# Editing a nanobody against a DUF427 domain-containing protein

How does a binder grip a surface that mixes rings, charges and bare backbone? This site on a DUF427 domain-containing protein offers all three. Tyrosines and prolines invite nonpolar packing, while charged side chains and backbone groups need polar partners when water is displaced.

Target sequence: MSTSNVPNPARSVKTPGPDHPITIERNPSRVVVTVAGRIVADTRDALMLREAHYPPVFYIPRKDVDMALLERTDHSTYCPYKGDAAYFSIPSGGERAVDAIWTYESPFPAVEPIRDHLAFYADRVDSIEQHQ

Starting nanobody: QVQLQESGGGSVQAGGSLKLSCAASGRTISTYYIGWFRQAPGQDREFVATIASNGNTIYADSVKGRFTISRDNAKNTGYLQMNSLKPEDTAVYYCAAFKYDPALSIISEIYWGQGTQVTVSS

Predicted starting complex, target first:
């Protein structure tokens, strides 16, 4: 709906620091995401994003995601540290898997490494497994 | 509201095992994330593991393969099985139950336990 909510002032942009740290590290483990008996993602190149005291998030390279199983939606959100997030559903997962995946297509500089990566809501997929 | 009670901490020699429990009362937490965090003296609280309501788990790299988080929603309880313990695992371990949107990095509701001490001697 509203695309013109503050046309002159920029939306709040924040930079990570001691009061809100963000780190992004390579994850050497194999990460596999499944929905409805199908492997949606399988990677050894995931990034682990750690933010403040929040649980970490795997960001999976788009190349290691089966994009044919996904459907881009019109949902979007804004994070003042990361930018605008776009969303995908996983149709085979039904209602629970609506908007189950987010991605920052134009991430802010402090989190640039998550460009071209997708992340999954743990409670909207059947499994996210880490293997050595 | 929700009260969390950790138990199962104690002292063990390196290579040993401990199982922590986090019993919730006051309200069912079956729709919450359950997480374990730890804090060593002079350090910030650090993430150890989380388990989503549907059983999906995420581990810190330092504990992966050695620790297993689980939950029993019928008992309103979370668990952390800690194997192959090392002296660097020495810390106060805190359980948390929370509602969280990881895309937005928003915790809308969080409850903490009081912590349980784990000491691993070499």
């Amino acid at each position: 709906m509203s695309t013109s909510n503050v046309p002159n002032p920029a939306r709040s942009v924040k930079t990570p620091g001691p009061d809100h740290p963000i780190t992004i590290e390579r994850n050497p483990s194999r990460v596999v995401v499944t929905v409805a008996g199908r492997i949606v993602a399988d990677t050894r190149d995931a990034l682990m994003l750690r933010e403040a005291h929040y649980p970490p998030v795997f960001y999976i390279p788009r190349k290691d995601v089966d994009m044919a199983l996904l459907e881009r939606t019109d949902h979007s959100t804004y994070c003042p540290y990361k930018g605008d997030a776009a969303y995908f559903s996983i149709p085979s997962g039904g209602e629970r898997a609506v908007d189950a995946i987010w991605t920052y297509e134009s991430p802010f500089p402090a989190v640039e490494p998550i460009r071209d990566h997708l992340a999954f809501y743990a409670d909207r997929v059947d499994s996210i497994e880490q293997h050595q | 509201q929700v009260q969390l009670q950790e138990s199962g901490g104690g002292s063990v020699q390196a290579g040993g095992s401990l199982k922590l429990s986090c019993a919730a009362s006051g309200r069912t937490i079956s729709t919450y994330y359950i997480g374990w965090f730890r804090q060593a003296p002079g350090q910030d609280r650090e993430f150890v593991a989380t388990i989503a309501s549907n059983g999906n788990t995420i581990y810190a790299d330092s504990v992966k393969g050695r620790f297993t988080i689980s939950r029993d929603n019928a008992k309103n309880t979370g668990y952390l099985q800690m194997n192959s313990l090392k002296p660097e695992d020495t810390a106060v371990y805190y359980c948390a139950a929370f509602k969280y949107d990881p895309a937005l990095s928003i915790i809308s509701e969080i409850y903490w336990g009081q912590g349980t001490q784990v000491t691993v001697s070499s």

All structures and outcomes here are computed, so even plausible binding effects are predictions and not measurements. Residues are numbered sequentially along each chain, not by an antibody scheme. Every edit is to the nanobody, and each design is built from and compared with the incumbent, the best design so far.

## Y33H and F98W

What happens with histidine in CDR1 and a larger ring in CDR3?

Result: The design ranks far worse. H33 rests against target D123, which Y33 only grazes, and W98 meets target P55 as F98 does. However, binder F47 and T50 lose P55. The bulkier ring may disturb packing there, though neither edit is tested alone.

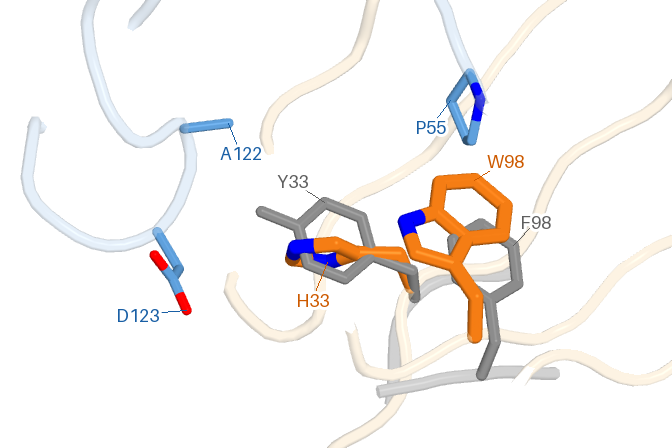
F98W and Y33H near target P55, A122 and D123, with old side chains gray, new ones orange and target residues blue. The close-ups each come from a single predicted structure, whose polar contacts are dashed; the text goes by what most predictions agree on, which may be fewer bonds.

## N56R and A103V

How do larger side chains fare in CDR2 and CDR3?

Result: Predicted binding is greatly reduced, and no reliable pose emerges. In the incumbent, N56 hydrogen-bonds to the backbone of target A122 and V125, while A103 lies against target W102 and Y121. Either spot may lack room.

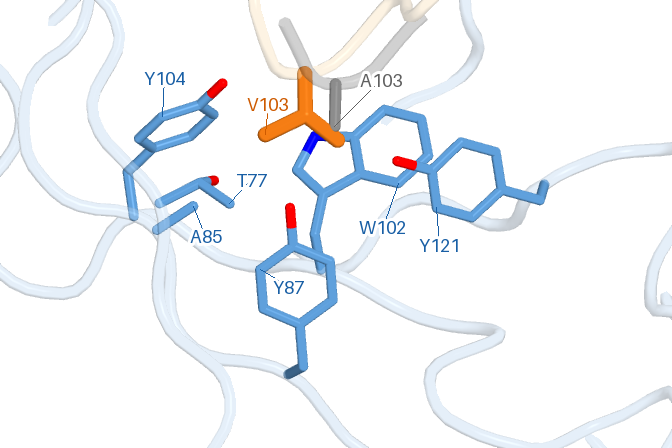
A103V with target T77, A85, Y87, W102, Y104 and Y121.

## Y59Q and P102Y

What if CDR2 loses a tyrosine and CDR3 gains one?

Result: Predicted binding is essentially unchanged. Q59 keeps the backbone hydrogen bond to target Q130. Binder Y102 gives up proline's packing on target W102 but reaches R124 and hydrogen-bonds to D123 and H75. Binder D101 loses its bond to target Y121, so gains and losses may cancel.

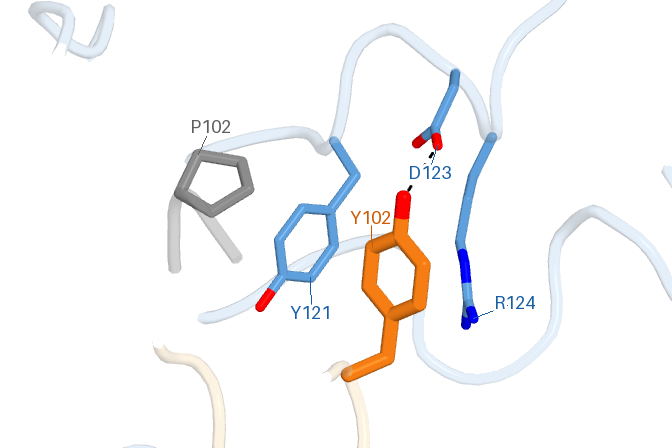
P102Y near target Y121, D123 and R124, with the old binder laid onto the new pose.

## Y59N

Does a short amide at this CDR2 position make a difference?

Result: The design ranks level with the incumbent. N59 loses the backbone bond to target Q130 and only brushes Q130 and M48, suggesting that this contact contributes little.

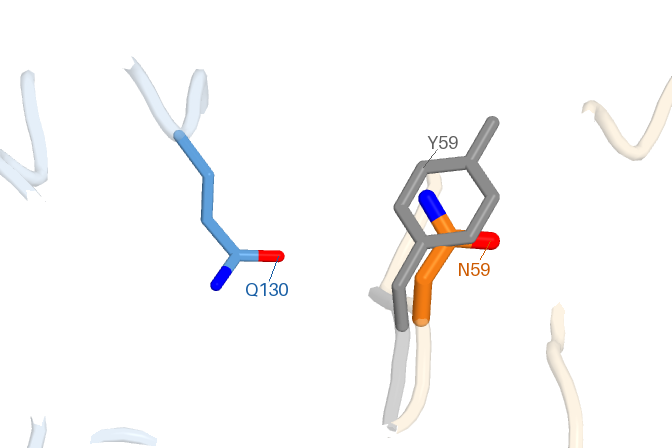
Y59N beside target Q130.

## D101M and S105K

What follows when CDR3 drops an acid and adds a base?

Result: The design scores below the incumbent. M101 loses aspartate's hydrogen bond and packing with target Y121. Where S105 hydrogen-bonds to target E51 and K82, K105 forms a salt bridge with E51 but sits near the like charge of K82. Either change could outweigh the new bridge.

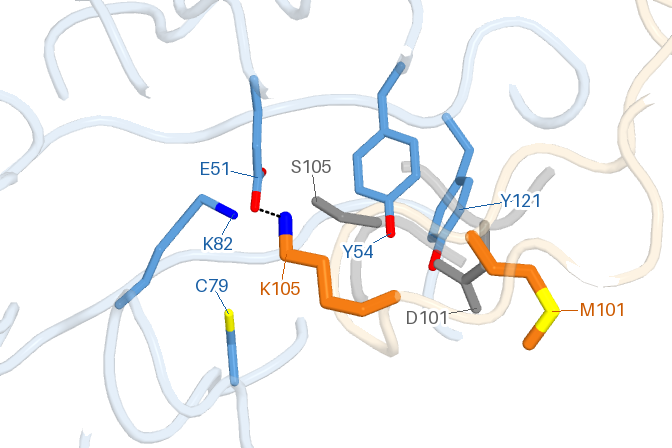
S105K and D101M with target E51, Y54, C79, K82 and Y121.

## N56V and L104Y

How do a branched side chain in CDR2 and an aromatic one in CDR3 fare?

Result: The design ranks far worse, with no dependable pose. Valine cannot make N56's side-chain bonds to the target backbone, and tyrosine adds bulk where L104 meets target T77. Their effects cannot be separated.

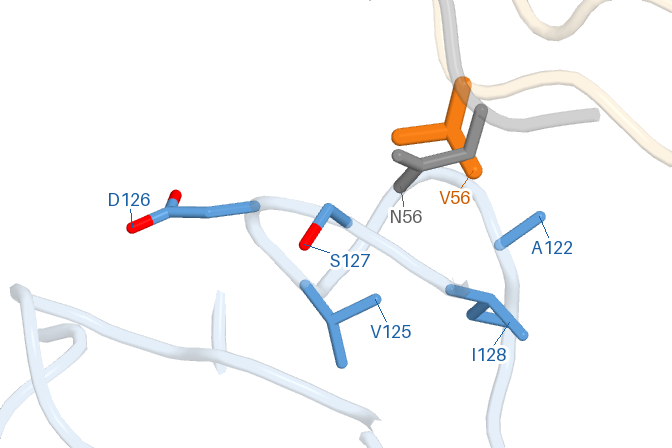
N56V near target A122, V125, D126, S127 and I128.

## L104Q

What does a polar side chain do at this CDR3 position?

Result: Predicted binding is improved, and L104Q is carried forward. Glutamine packs against target T77 as leucine does, and its amide may better suit that polar neighbour. Binder P102 gains packing with target V57 and a backbone bond to K82, while binder A103 and S105 lose some packing. The loop may be settling differently.

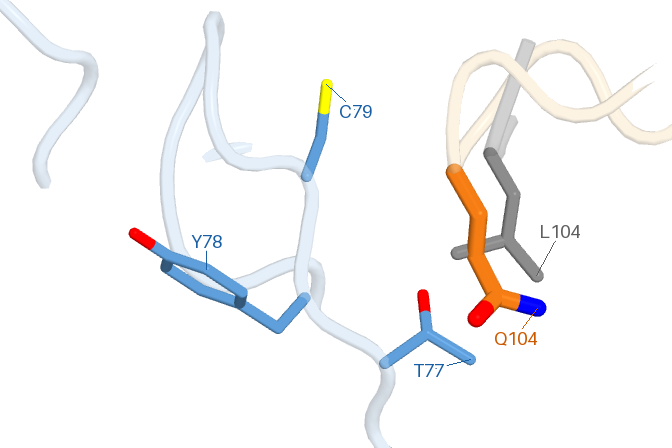
L104Q beside target T77, Y78 and C79.

## I106R

Does a positive charge further along CDR3 matter?

Result: The design scores about level with the incumbent. Neither isoleucine nor arginine touches the target consistently, which probably explains the tolerance.

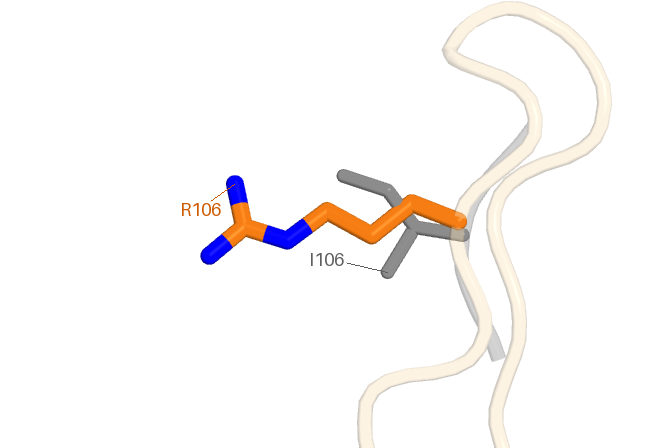
I106R, with no target residue close enough to draw.

## Y100W and I107V

What if one CDR3 side chain grows while another shrinks?

Result: The design scores above the incumbent and replaces it, keeping both edits. W100 retains tyrosine's packing on target Y54 and P55 and extends to V57. V107 still meets Y54, as isoleucine does. Broader nonpolar coverage is a plausible reason, but the credit belongs to the pair.

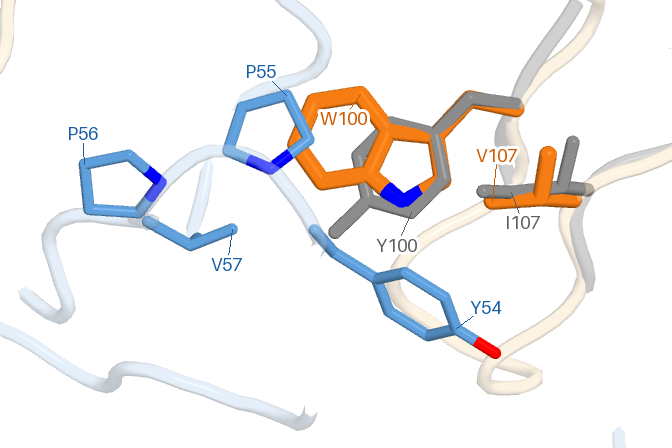
Y100W and I107V with target Y54, P55, P56 and V57.

## K99R

Does it matter which base occupies this CDR3 position?

Result: Predicted binding is effectively unchanged. The charge is conserved, and neither side chain makes lasting contact with the target.

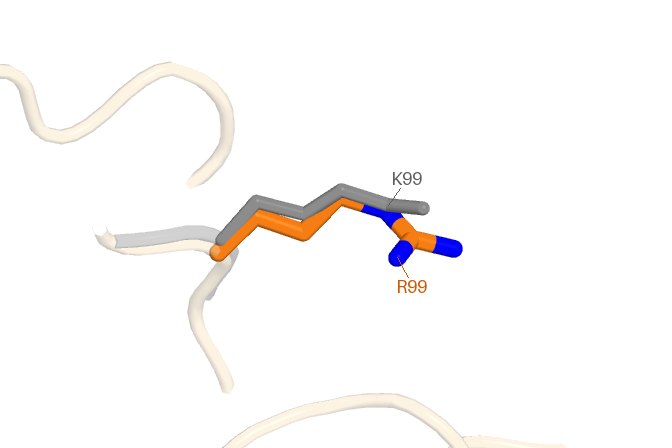
K99R, with no target residue near enough to show.

## Y33H and S105A

What happens when the CDR1 histidine is paired with alanine in CDR3?

Result: The design ranks about the same. H33 only skims target D123. A105 loses serine's hydrogen bonds to target E51, K82 and Y54, and binder W100 loses target V57, so these contacts appear dispensable here. The tolerance of H33 also casts suspicion on F98W in the first design, although the background differs.

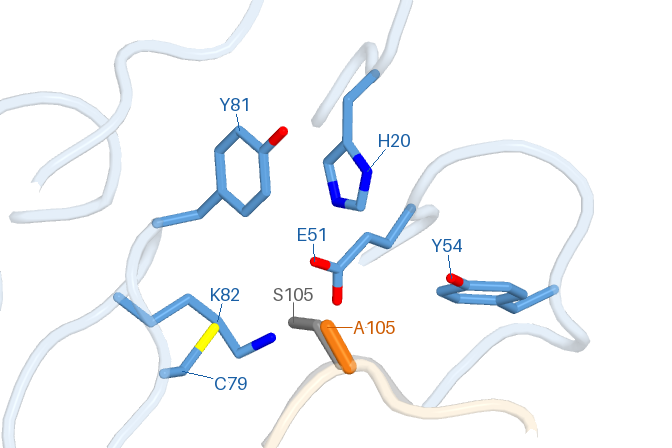
S105A among target H20, E51, Y54, C79, Y81 and K82.

## N56R and S105A

How does the same alanine fare alongside arginine in CDR2?

Result: The design scores far below the incumbent. R56 lies against target A122 and S127 but lacks asparagine's bonds to the A122 and V125 backbone. A105 keeps only the backbone bond to target Y54. Since S105A is tolerated in the previous design, N56R is the likelier cause.

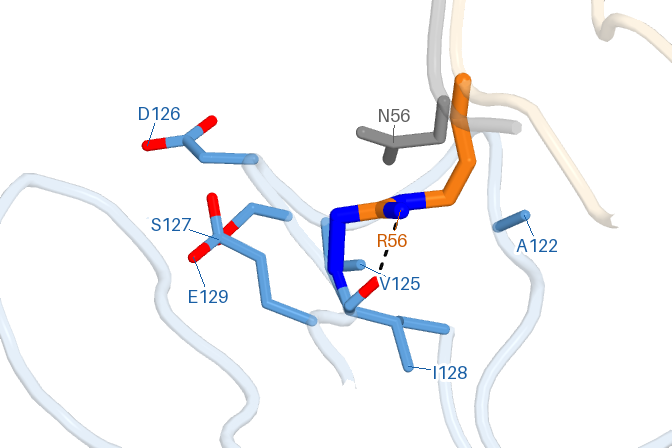
N56R near target A122, V125, D126, S127, I128 and E129.

## S105L

What does leucine do in place of this CDR3 serine?

Result: Predicted binding is reduced. L105 presses against target E51 and Y54 without serine's hydrogen bonds. Binder W100 and P102 lose target V57, and P102 loses its bond to K82. Alanine can shed the same serine bonds at little apparent cost, so bulk that displaces the loop is the likelier problem.

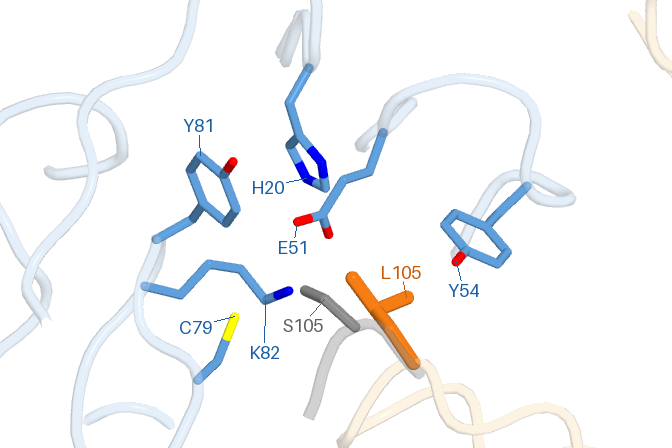
S105L among target H20, E51, Y54, C79, Y81 and K82.

## S53G and F98Y

What if CDR2 loses a side chain and CDR3 gains a hydroxyl?

Result: The design ranks better and becomes the incumbent, with both edits. G53 drops serine's faint contact with target D123, and Y98 touches target P55 less than phenylalanine does. Binder I58 now packs on P55, while binder A52 and K64 lose some packing. Glycine might let CDR2 adjust, but the contacts do not clearly explain the gain.

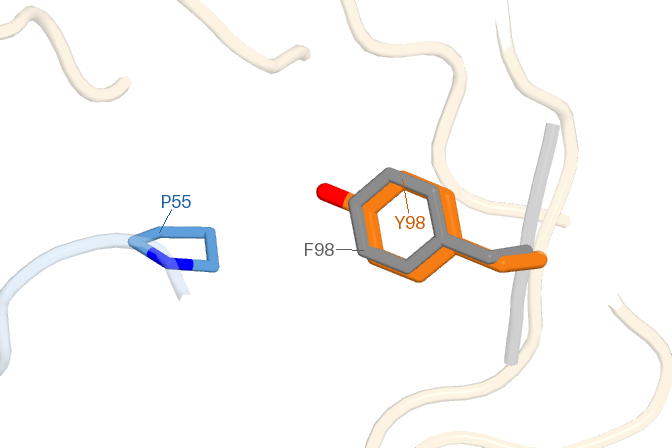
F98Y beside target P55.

## W100Y and Q104E

What follows from restoring tyrosine and adding an acid in CDR3?

Result: Predicted binding is sharply reduced. Y100 holds target P55 but loses tryptophan's reach to Y54 and V57, and binder I58 loses P55. E104 meets target T77 as glutamine does, now carrying a charge with no salt bridge to offset it. Both edits may contribute.

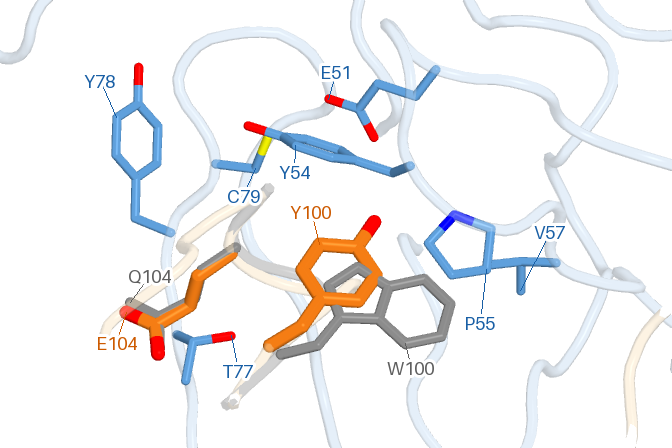
W100Y and Q104E with target E51, Y54, P55, V57, T77, Y78 and C79.

## N56S and S105V

How do serine in CDR2 and valine in CDR3 fare together?

Result: The design ranks far worse. S56 bonds to the backbone of target D126 in place of asparagine's bonds to A122 and V125. V105 trades serine's hydrogen bonds for packing on target E51, Y54 and C79. Lost backbone pairing and added bulk are both plausible causes.

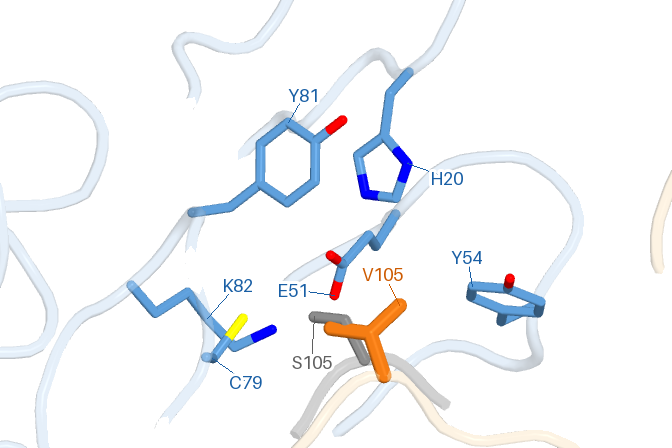
S105V among target H20, E51, Y54, C79, Y81 and K82.

## What this target wants

The best design carries S53G, F98Y, Y100W, Q104 in place of leucine, and I107V. It scores far above the start, with a confidently predicted interface.

Final nanobody: QVQLQESGGGSVQAGGSLKLSCAASGRTISTYYIGWFRQAPGQDREFVATIAGNGNTIYADSVKGRFTISRDNAKNTGYLQMNSLKPEDTAVYYCAAYKWDPAQSIVSEIYWGQGTQVTVSS

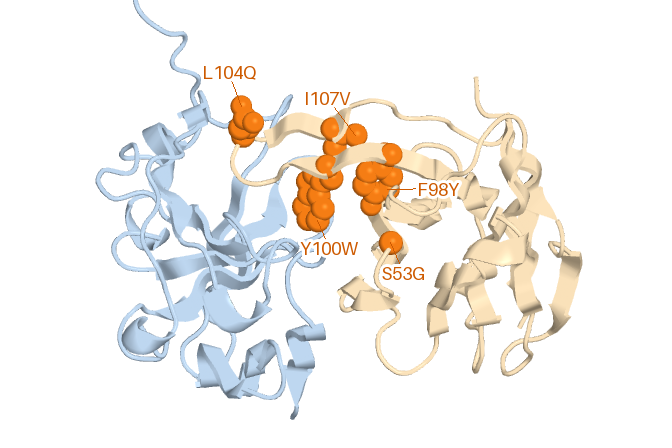
The final complex, with the target pale blue, the binder pale orange and side chains that differ from the start as orange spheres.

The predictions favor nonpolar cover over target Y54, P55, P56 and V57, supplied by binder F47, T50, I58, W100 and V107. They also favor short amides, binder N54 and N56, paired with the backbone of target A122 and V125. Every design that replaces N56 ranks far worse, although each carries a second edit.

In CDR3, the favored arrangement keeps D101 bonded to target Y121, compact P102 and A103 against target W102, and neutral, polar Q104 at target T77. Binder position 105, between target E51 and K82, appears to need a small side chain more than it needs hydrogen bonds. Binder positions 59, 99 and 106 tolerate the substitutions tried.

The predictions argue against replacing binder N56 or enlarging S105 and, less certainly because the edits are paired, against tryptophan at 98 or glutamate at 104.